A glutamate at the start of a strand stands out on the target, a DUF427 domain-containing protein from Dikarya. It offers a negative charge and backbone hydrogen-bonding groups beside a patch of valines. The binder is a nanobody, numbered here sequentially along its chain, as is the target. All structures and binding effects below, however plausible, are computed rather than measured.

Target sequence: MSCATAKIGKTVLAKTDQWECVEGNVYFPRSSLQDSTGAFSLVKCDASTHCPWKGKASYYDIVIAETETVISEAAWYYEEPYKAAQNIKDYIAFYKNKVDVVVVVE

Starting nanobody: QVQLVESGGGLVQSGDSLRLSCTASGRDIDIPVMGWYRQAPGKRRELVADIGRRGRIKYADSVKGRFTISRDNTKDTVYLQMNSLKPEDTAVYYCNAIDLRYAYKYWGKGTQVTVSS

At the outset, the binder's CDR2 meets that glutamate, target Glu68, through Arg53 and Arg54. Binder Ile98 in CDR3 rests on target Val43, Val63 and Val70, and binder Lys105 forms a salt bridge with target Asp61. Each round edits the best design so far, called the reference, and is compared with it.

## Round 1: I98V/L100Y

The thing to know about I98V/L100Y is that it greatly weakens the predicted interaction. Before these CDR3 edits, Ile98 covers the target's three valines and Leu100 only grazes target Ser41 and Val43. Afterwards, no reliable pose emerges. A shorter residue at 98 may cover the patch less well, or tyrosine may crowd its edge. The starting design remains the reference.

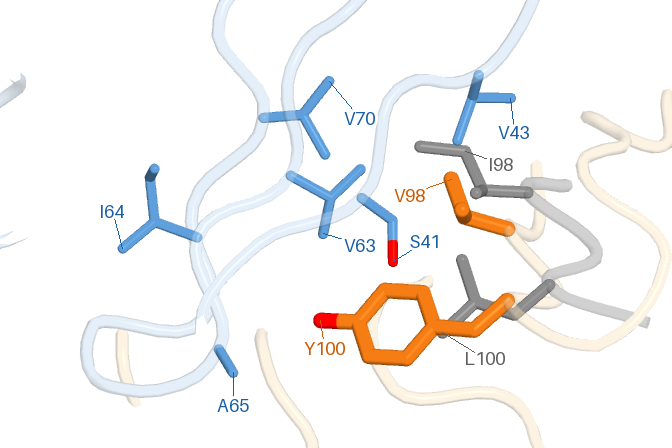
I98V/L100Y near target Ser41, Val43, Val63 and Val70, with old side chains gray, new ones orange and target residues blue. In every panel, a dashed line is a polar contact in that particular model; the text goes by what most predictions agree on, which may be fewer bonds.

## Round 2: D50M

Basically, D50M pushes predicted binding far downward. Binder Asp50 in CDR2 has no lasting contact with the target, yet with methionine the complex cannot be placed confidently. The contacts do not explain this, though the aspartate might support the binder's own shape. The edit is dropped.

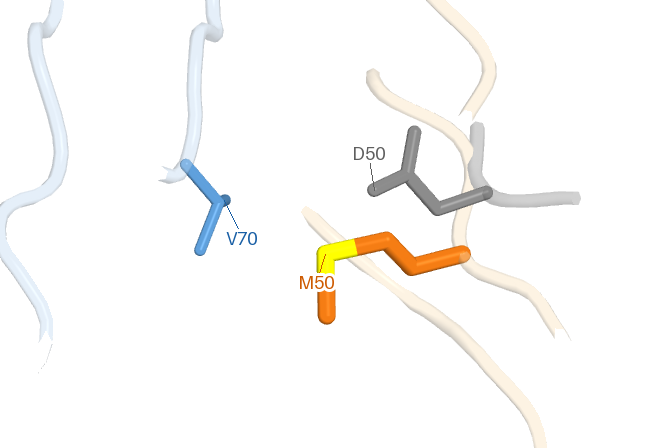
D50M with target Val70.

## Round 3: I98Y

Versus the reference, the I98Y variant is predicted to be the stronger binder. Tyrosine keeps isoleucine's packing on target Val43, Val63 and Val70, and also lies against target Asp61 and hydrogen-bonds to it. A ring tipped with a hydroxyl seems well suited to a hydrophobic patch bordered by an acid.

Elsewhere, binder Arg53 gains a salt bridge to target Glu68, while binder Ala103 and Tyr104 lose contacts with target Lys44. I98Y is carried forward.

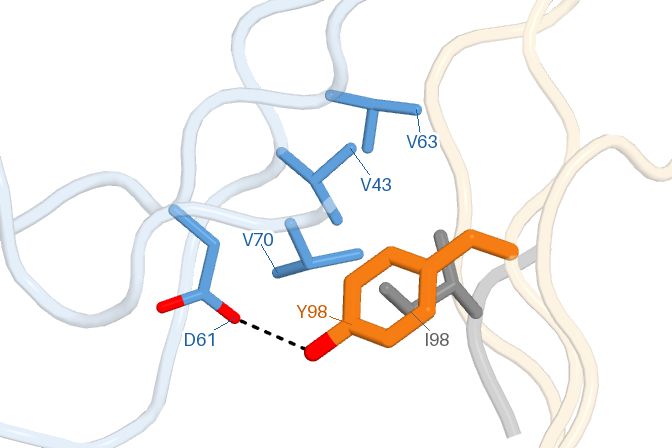
I98Y with target Val43, Asp61, Val63 and Val70.

## Round 4: R53K/Y98D

Carrying R53K/Y98D, the binder is expected to be severely impaired, and it has no dependable pose. Lysine keeps the positive charge that binder Arg53 presents to target Glu68, but with less reach. Aspartate removes the ring from the valine patch and brings a negative charge toward target Asp61. That looks the harsher change, although the two are not separated. Neither is kept.

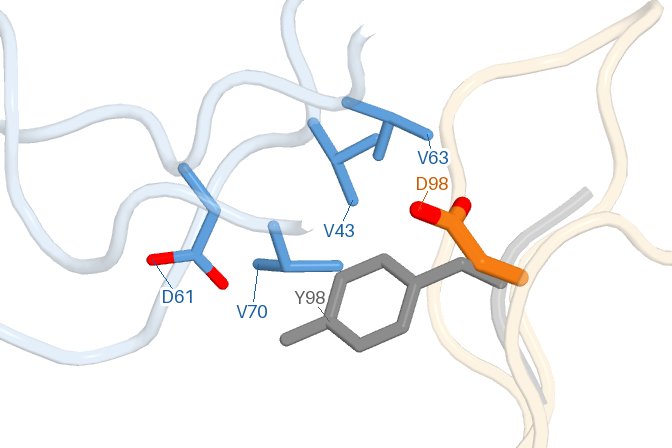
Y98D laid onto the earlier pose, with target Val43, Asp61, Val63 and Val70.

## Round 5: L100V/A103I

The thing to know about L100V/A103I is that it strengthens the modelled interaction. In the reference, binder Leu100 lies against target Phe40, Ser41, Val63 and Ala65, with a backbone hydrogen bond to Ser41. Valine retains only the Val63 contact. Meanwhile, isoleucine at 103 packs against target Val43, which alanine only brushed.

CDR3 may gain by concentrating its hydrophobic side chains on the valines, but neither edit can be credited alone. Both enter the reference.

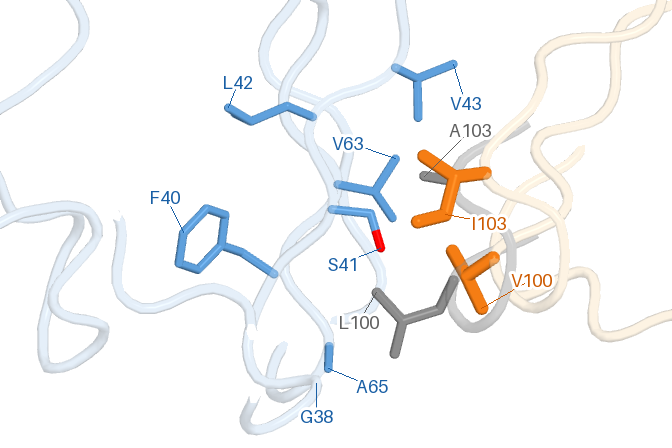
L100V/A103I with target Phe40, Ser41, Val43, Val63 and Ala65.

## Round 6: G52A/R54I

Basically, G52A/R54I moves predicted binding upward. In CDR2, Ala52 scarcely reaches target Glu68, just like the glycine before it. Isoleucine at 54 gives up arginine's hydrogen bond to the backbone of target Glu66, keeps the packing and backbone hydrogen bond with Glu68, and adds packing on target Thr67.

A branched hydrophobic side chain may fit this turn well, and alanine may stiffen the binder's loop. Both edits are kept, despite some losses elsewhere, including a salt bridge between binder Arg44 and target Glu73.

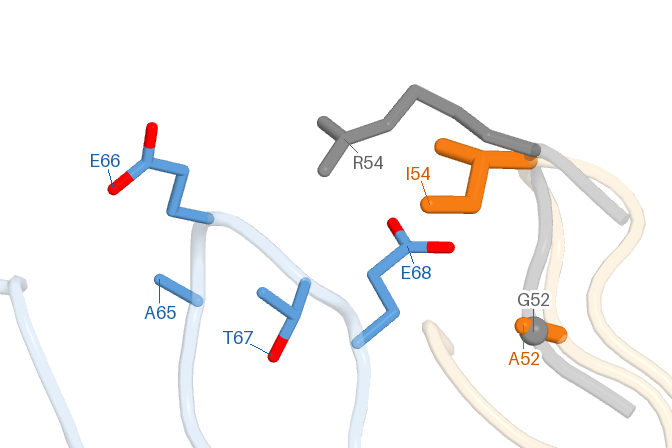
G52A/R54I with target Glu66, Thr67 and Glu68.

## Round 7: Y102R/Y104N

Against the reference, Y102R/Y104N probably gives the stronger binder, going by the prediction. Binder position 102 has no stable target contact before or after, and 104 only skims target Val43 with either side chain. The new packing appears elsewhere, with binder Arg56 on target Thr69 and binder Lys105 on target Val43. Any benefit therefore seems indirect, perhaps through the shape of CDR3. This variant becomes the reference.

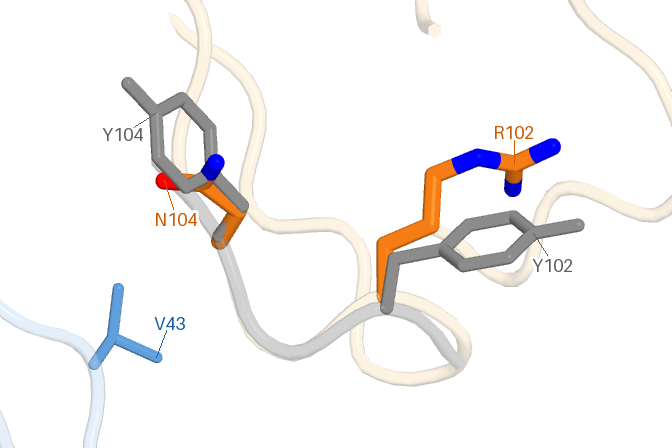
Y102R/Y104N with target Val43.

## Round 8: I54V/K105R

With I54V/K105R, the binder is predicted to bind less well. Valine at 54 still holds target Glu68 but no longer reaches target Thr67. Arginine at 105 preserves the salt bridge to target Asp61 but loses lysine's packing on target Val43 and Cys45. Both edits look conservative, yet each sheds packing that may matter. The reference stands.

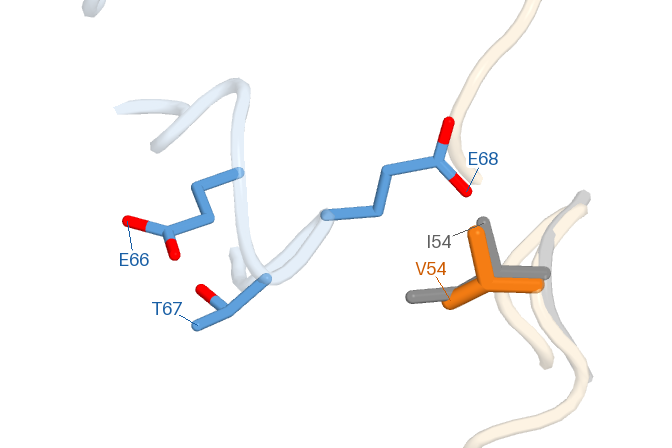
I54V with target Glu66, Thr67 and Glu68.

## Round 9: A52Q/I103R

The thing to know about A52Q/I103R is that it sharply weakens computed binding. Binder Ala52 and Ile103 touch the target only lightly in the reference. Gln52 now packs on target Glu68 and hydrogen-bonds to its backbone, while Arg103 makes a salt bridge with target Asp35 and a backbone hydrogen bond with target Lys44.

Binder Arg56 loses its packing on target Thr69, but the contacts hardly explain so large a drop. New polar bonds may fail to repay the cost of displacing water. Both edits are discarded.

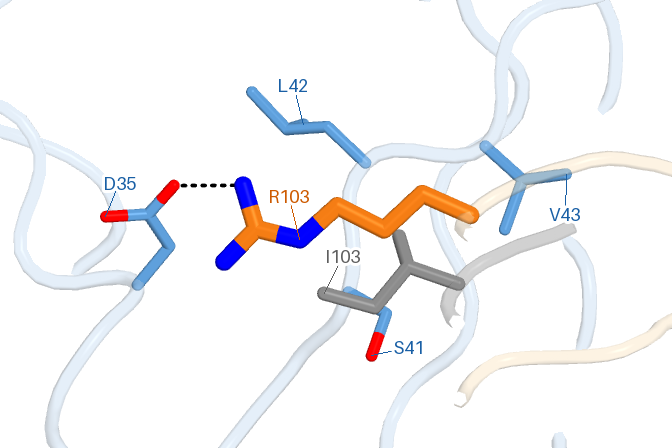
I103R with target Asp35, Ser41, Leu42 and Val43.

## Round 10: R53Y/R56Q

Basically, R53Y/R56Q sends predicted binding steeply downward, leaving no credible pose. In the reference, binder Arg53 forms a salt bridge with target Glu68, while binder Arg56 hydrogen-bonds to that residue's backbone and rests on target Thr69. Removing both positive charges plausibly loosens CDR2 from this acidic stretch. The reference keeps its arginines.

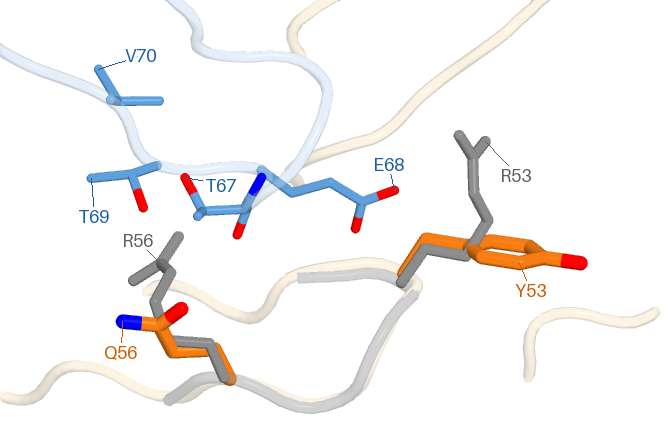
R53Y/R56Q with target Thr67, Glu68, Thr69 and Val70.

## Round 11: V33M/R56S

Compared with the reference, the V33M/R56S variant is modelled as the weaker binder. Methionine at 33 in CDR1 packs on target Val70 as valine does. Serine at 56 loses arginine's contacts with target Glu68 and Thr69, presumably because it is too short. That is the visible loss, though methionine may contribute to the decline. Neither edit is carried forward.

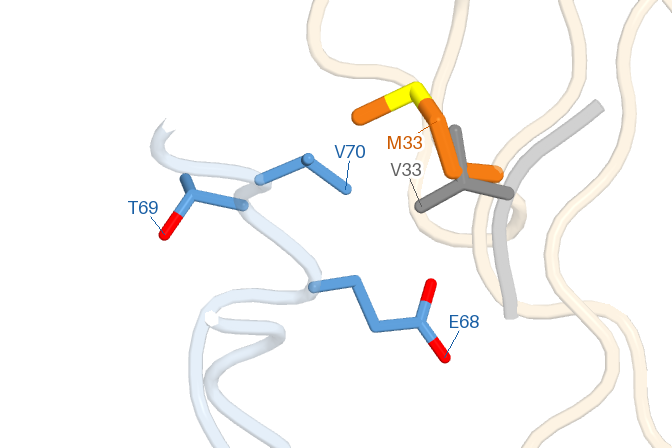
V33M with target Glu68, Thr69 and Val70.

## Round 12: Y98R

Carrying Y98R, the binder is greatly impaired in predicted binding. Arginine forms a salt bridge with target Asp61 and still touches target Val43 and Val70, but loses tyrosine's packing on Asp61 and target Val63. A few contacts form elsewhere, while binder Arg56 and Lys105 lose some packing. Pairing with the acid apparently cannot replace a ring spread across the valines. Tyr98 stays.

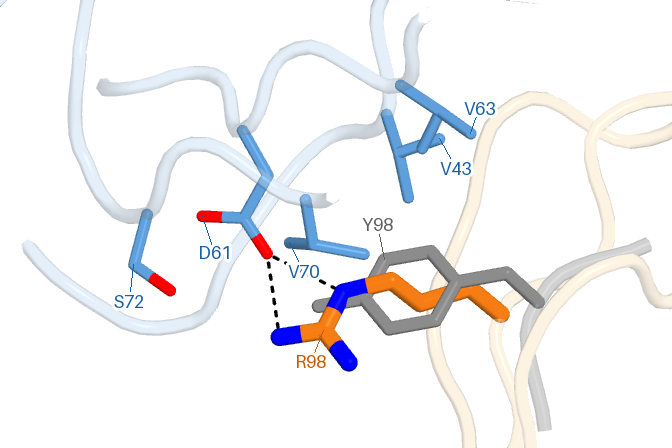
Y98R with target Val43, Asp61, Val63 and Val70.

## Round 13: Y98R/I103L

The thing to know about Y98R/I103L is that it, too, is expected to weaken the interaction greatly. This time Arg98 keeps none of tyrosine's contacts, and Leu103 lacks even isoleucine's light touch on the target. Binder Lys105 also comes off target Val43. Since Y98R alone fares badly, it could account for the result, and leucine offers no rescue. The reference is unchanged.

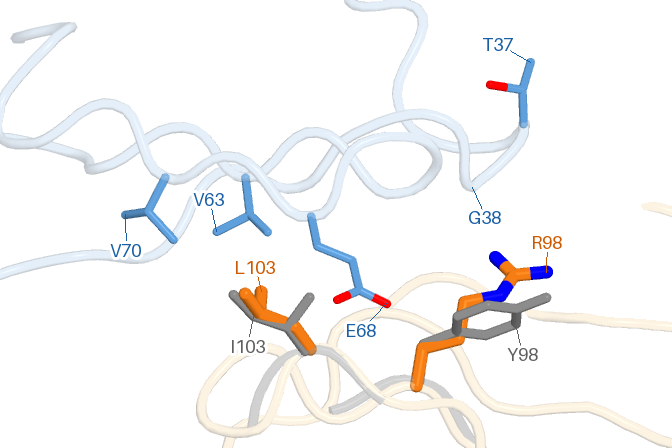
Y98R/I103L with the old binder laid onto the new pose, near target Val63, Glu68 and Val70.

## Round 14: R53T

Basically, R53T lowers predicted binding. Threonine keeps the backbone hydrogen bond to target Glu68, but offers a neutral hydrogen bond in place of arginine's salt bridge. As a lone edit, it suggests that charge pairing is worth having at this CDR2 position. Arg53 is retained.

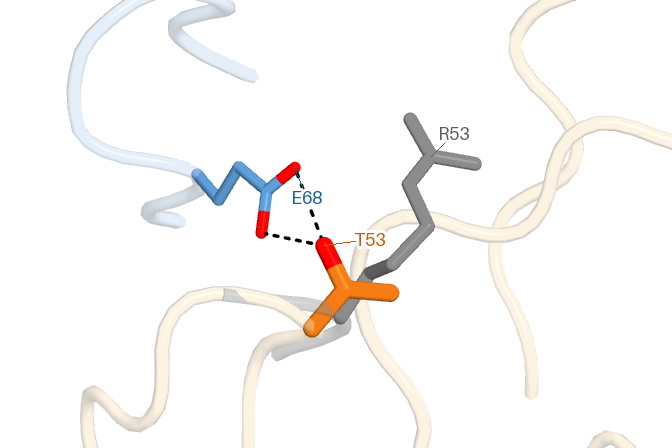
R53T with target Glu68.

## Round 15: P32N

Versus the reference, the P32N variant is predicted to be a much weaker binder. Asparagine in CDR1 packs on target Glu68 as proline does, and adds a hydrogen bond to it. Other contacts appear too, while binder Lys105 loses its packing on target Cys45. These changes do not readily explain the fall, and proline's rigidity may be what the loop needs. The edit is set aside.

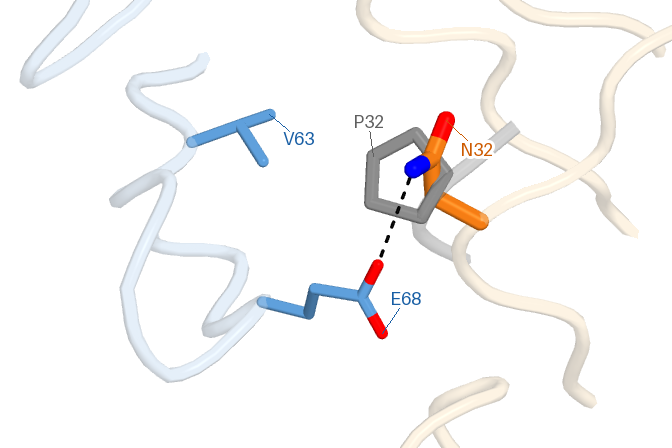
P32N with target Val63 and Glu68.

## Round 16: R56Q/K105N

Bearing R56Q/K105N, the binder suffers a large loss in computed binding, and its pose becomes uncertain. Binder Arg56 otherwise holds target Glu68 and Thr69, while binder Lys105 pairs with target Asp61 and lies on target Val43 and Cys45. Shorter, neutral amides probably loosen CDR2 and CDR3 together, though their shares are unknown. Both are rejected.

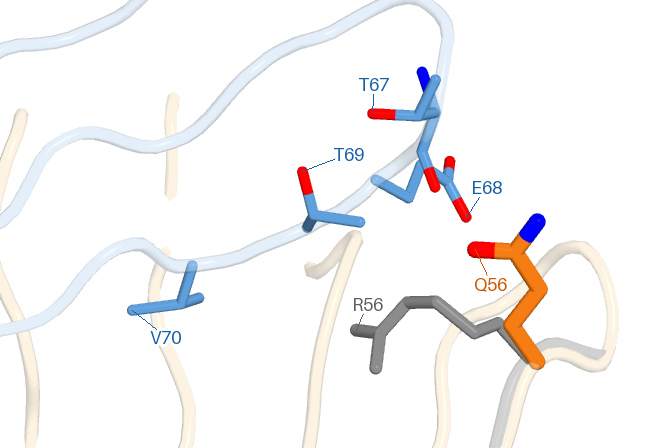
R56Q laid onto the earlier pose, with target Thr67, Glu68, Thr69 and Val70.

## Round 17: A52R/Y98P

The thing to know about A52R/Y98P is that it drastically weakens the predicted interaction, and no trustworthy pose remains. Arginine adds bulk where binder Ala52 just brushes target Glu68. Proline can supply neither tyrosine's broad cover of the valines nor its hydrogen bond to target Asp61, and it may distort CDR3. The reference holds.

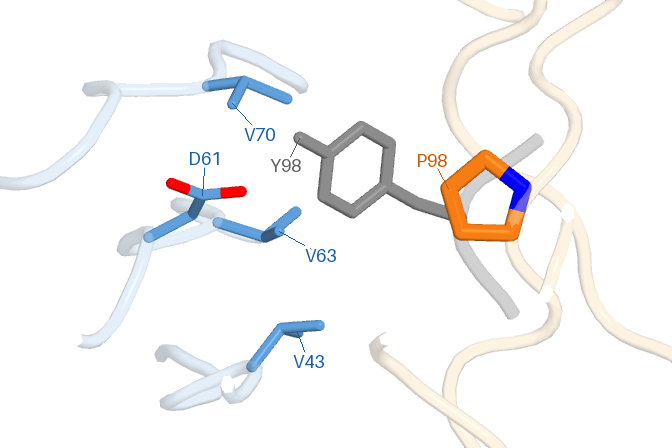
Y98P laid onto the earlier pose, with target Val43, Asp61, Val63 and Val70.

## What the target asks of a binder

The best design is the one from round 7, carrying G52A/R54I/I98Y/L100V/Y102R/A103I/Y104N. It is predicted to bind far better than the start, and its interface is modelled with confidence.

Final nanobody: QVQLVESGGGLVQSGDSLRLSCTASGRDIDIPVMGWYRQAPGKRRELVADIARIGRIKYADSVKGRFTISRDNTKDTVYLQMNSLKPEDTAVYYCNAYDVRRINKYWGKGTQVTVSS

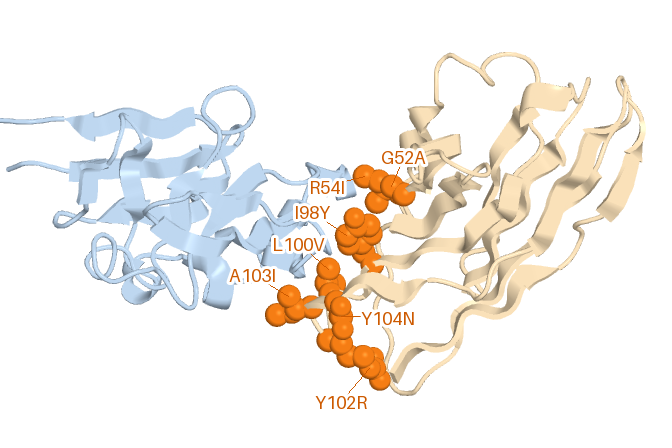
The final complex, with the target pale blue, the binder pale orange and side chains that differ from the start as orange spheres.

Over target Val43, Val63 and Val70, the predictions favor tyrosine at binder position 98, covering the patch while hydrogen-bonding to target Asp61. This is the only gain traced to a single edit. Binder Lys105 complements it with a salt bridge to the same acid and packing alongside, and binder Val33 adds cover on target Val70.

Around target Glu68, they favor arginine at binder position 53 for the salt bridge and proline at 32. With less certainty, because these positions change only alongside others, they also favor isoleucine at 54 against target Thr67, a long arginine at 56 reaching target Thr69, and a small residue at 52.

The predictions argue against trading Tyr98 for a charged residue, removing the binder's positive charges at 53, 56 and 105, or assuming that Asp50 is free to change because it makes no steady contact. Added hydrogen bonds and salt bridges are no guarantee either, since several variants gain them and are still predicted to bind far worse.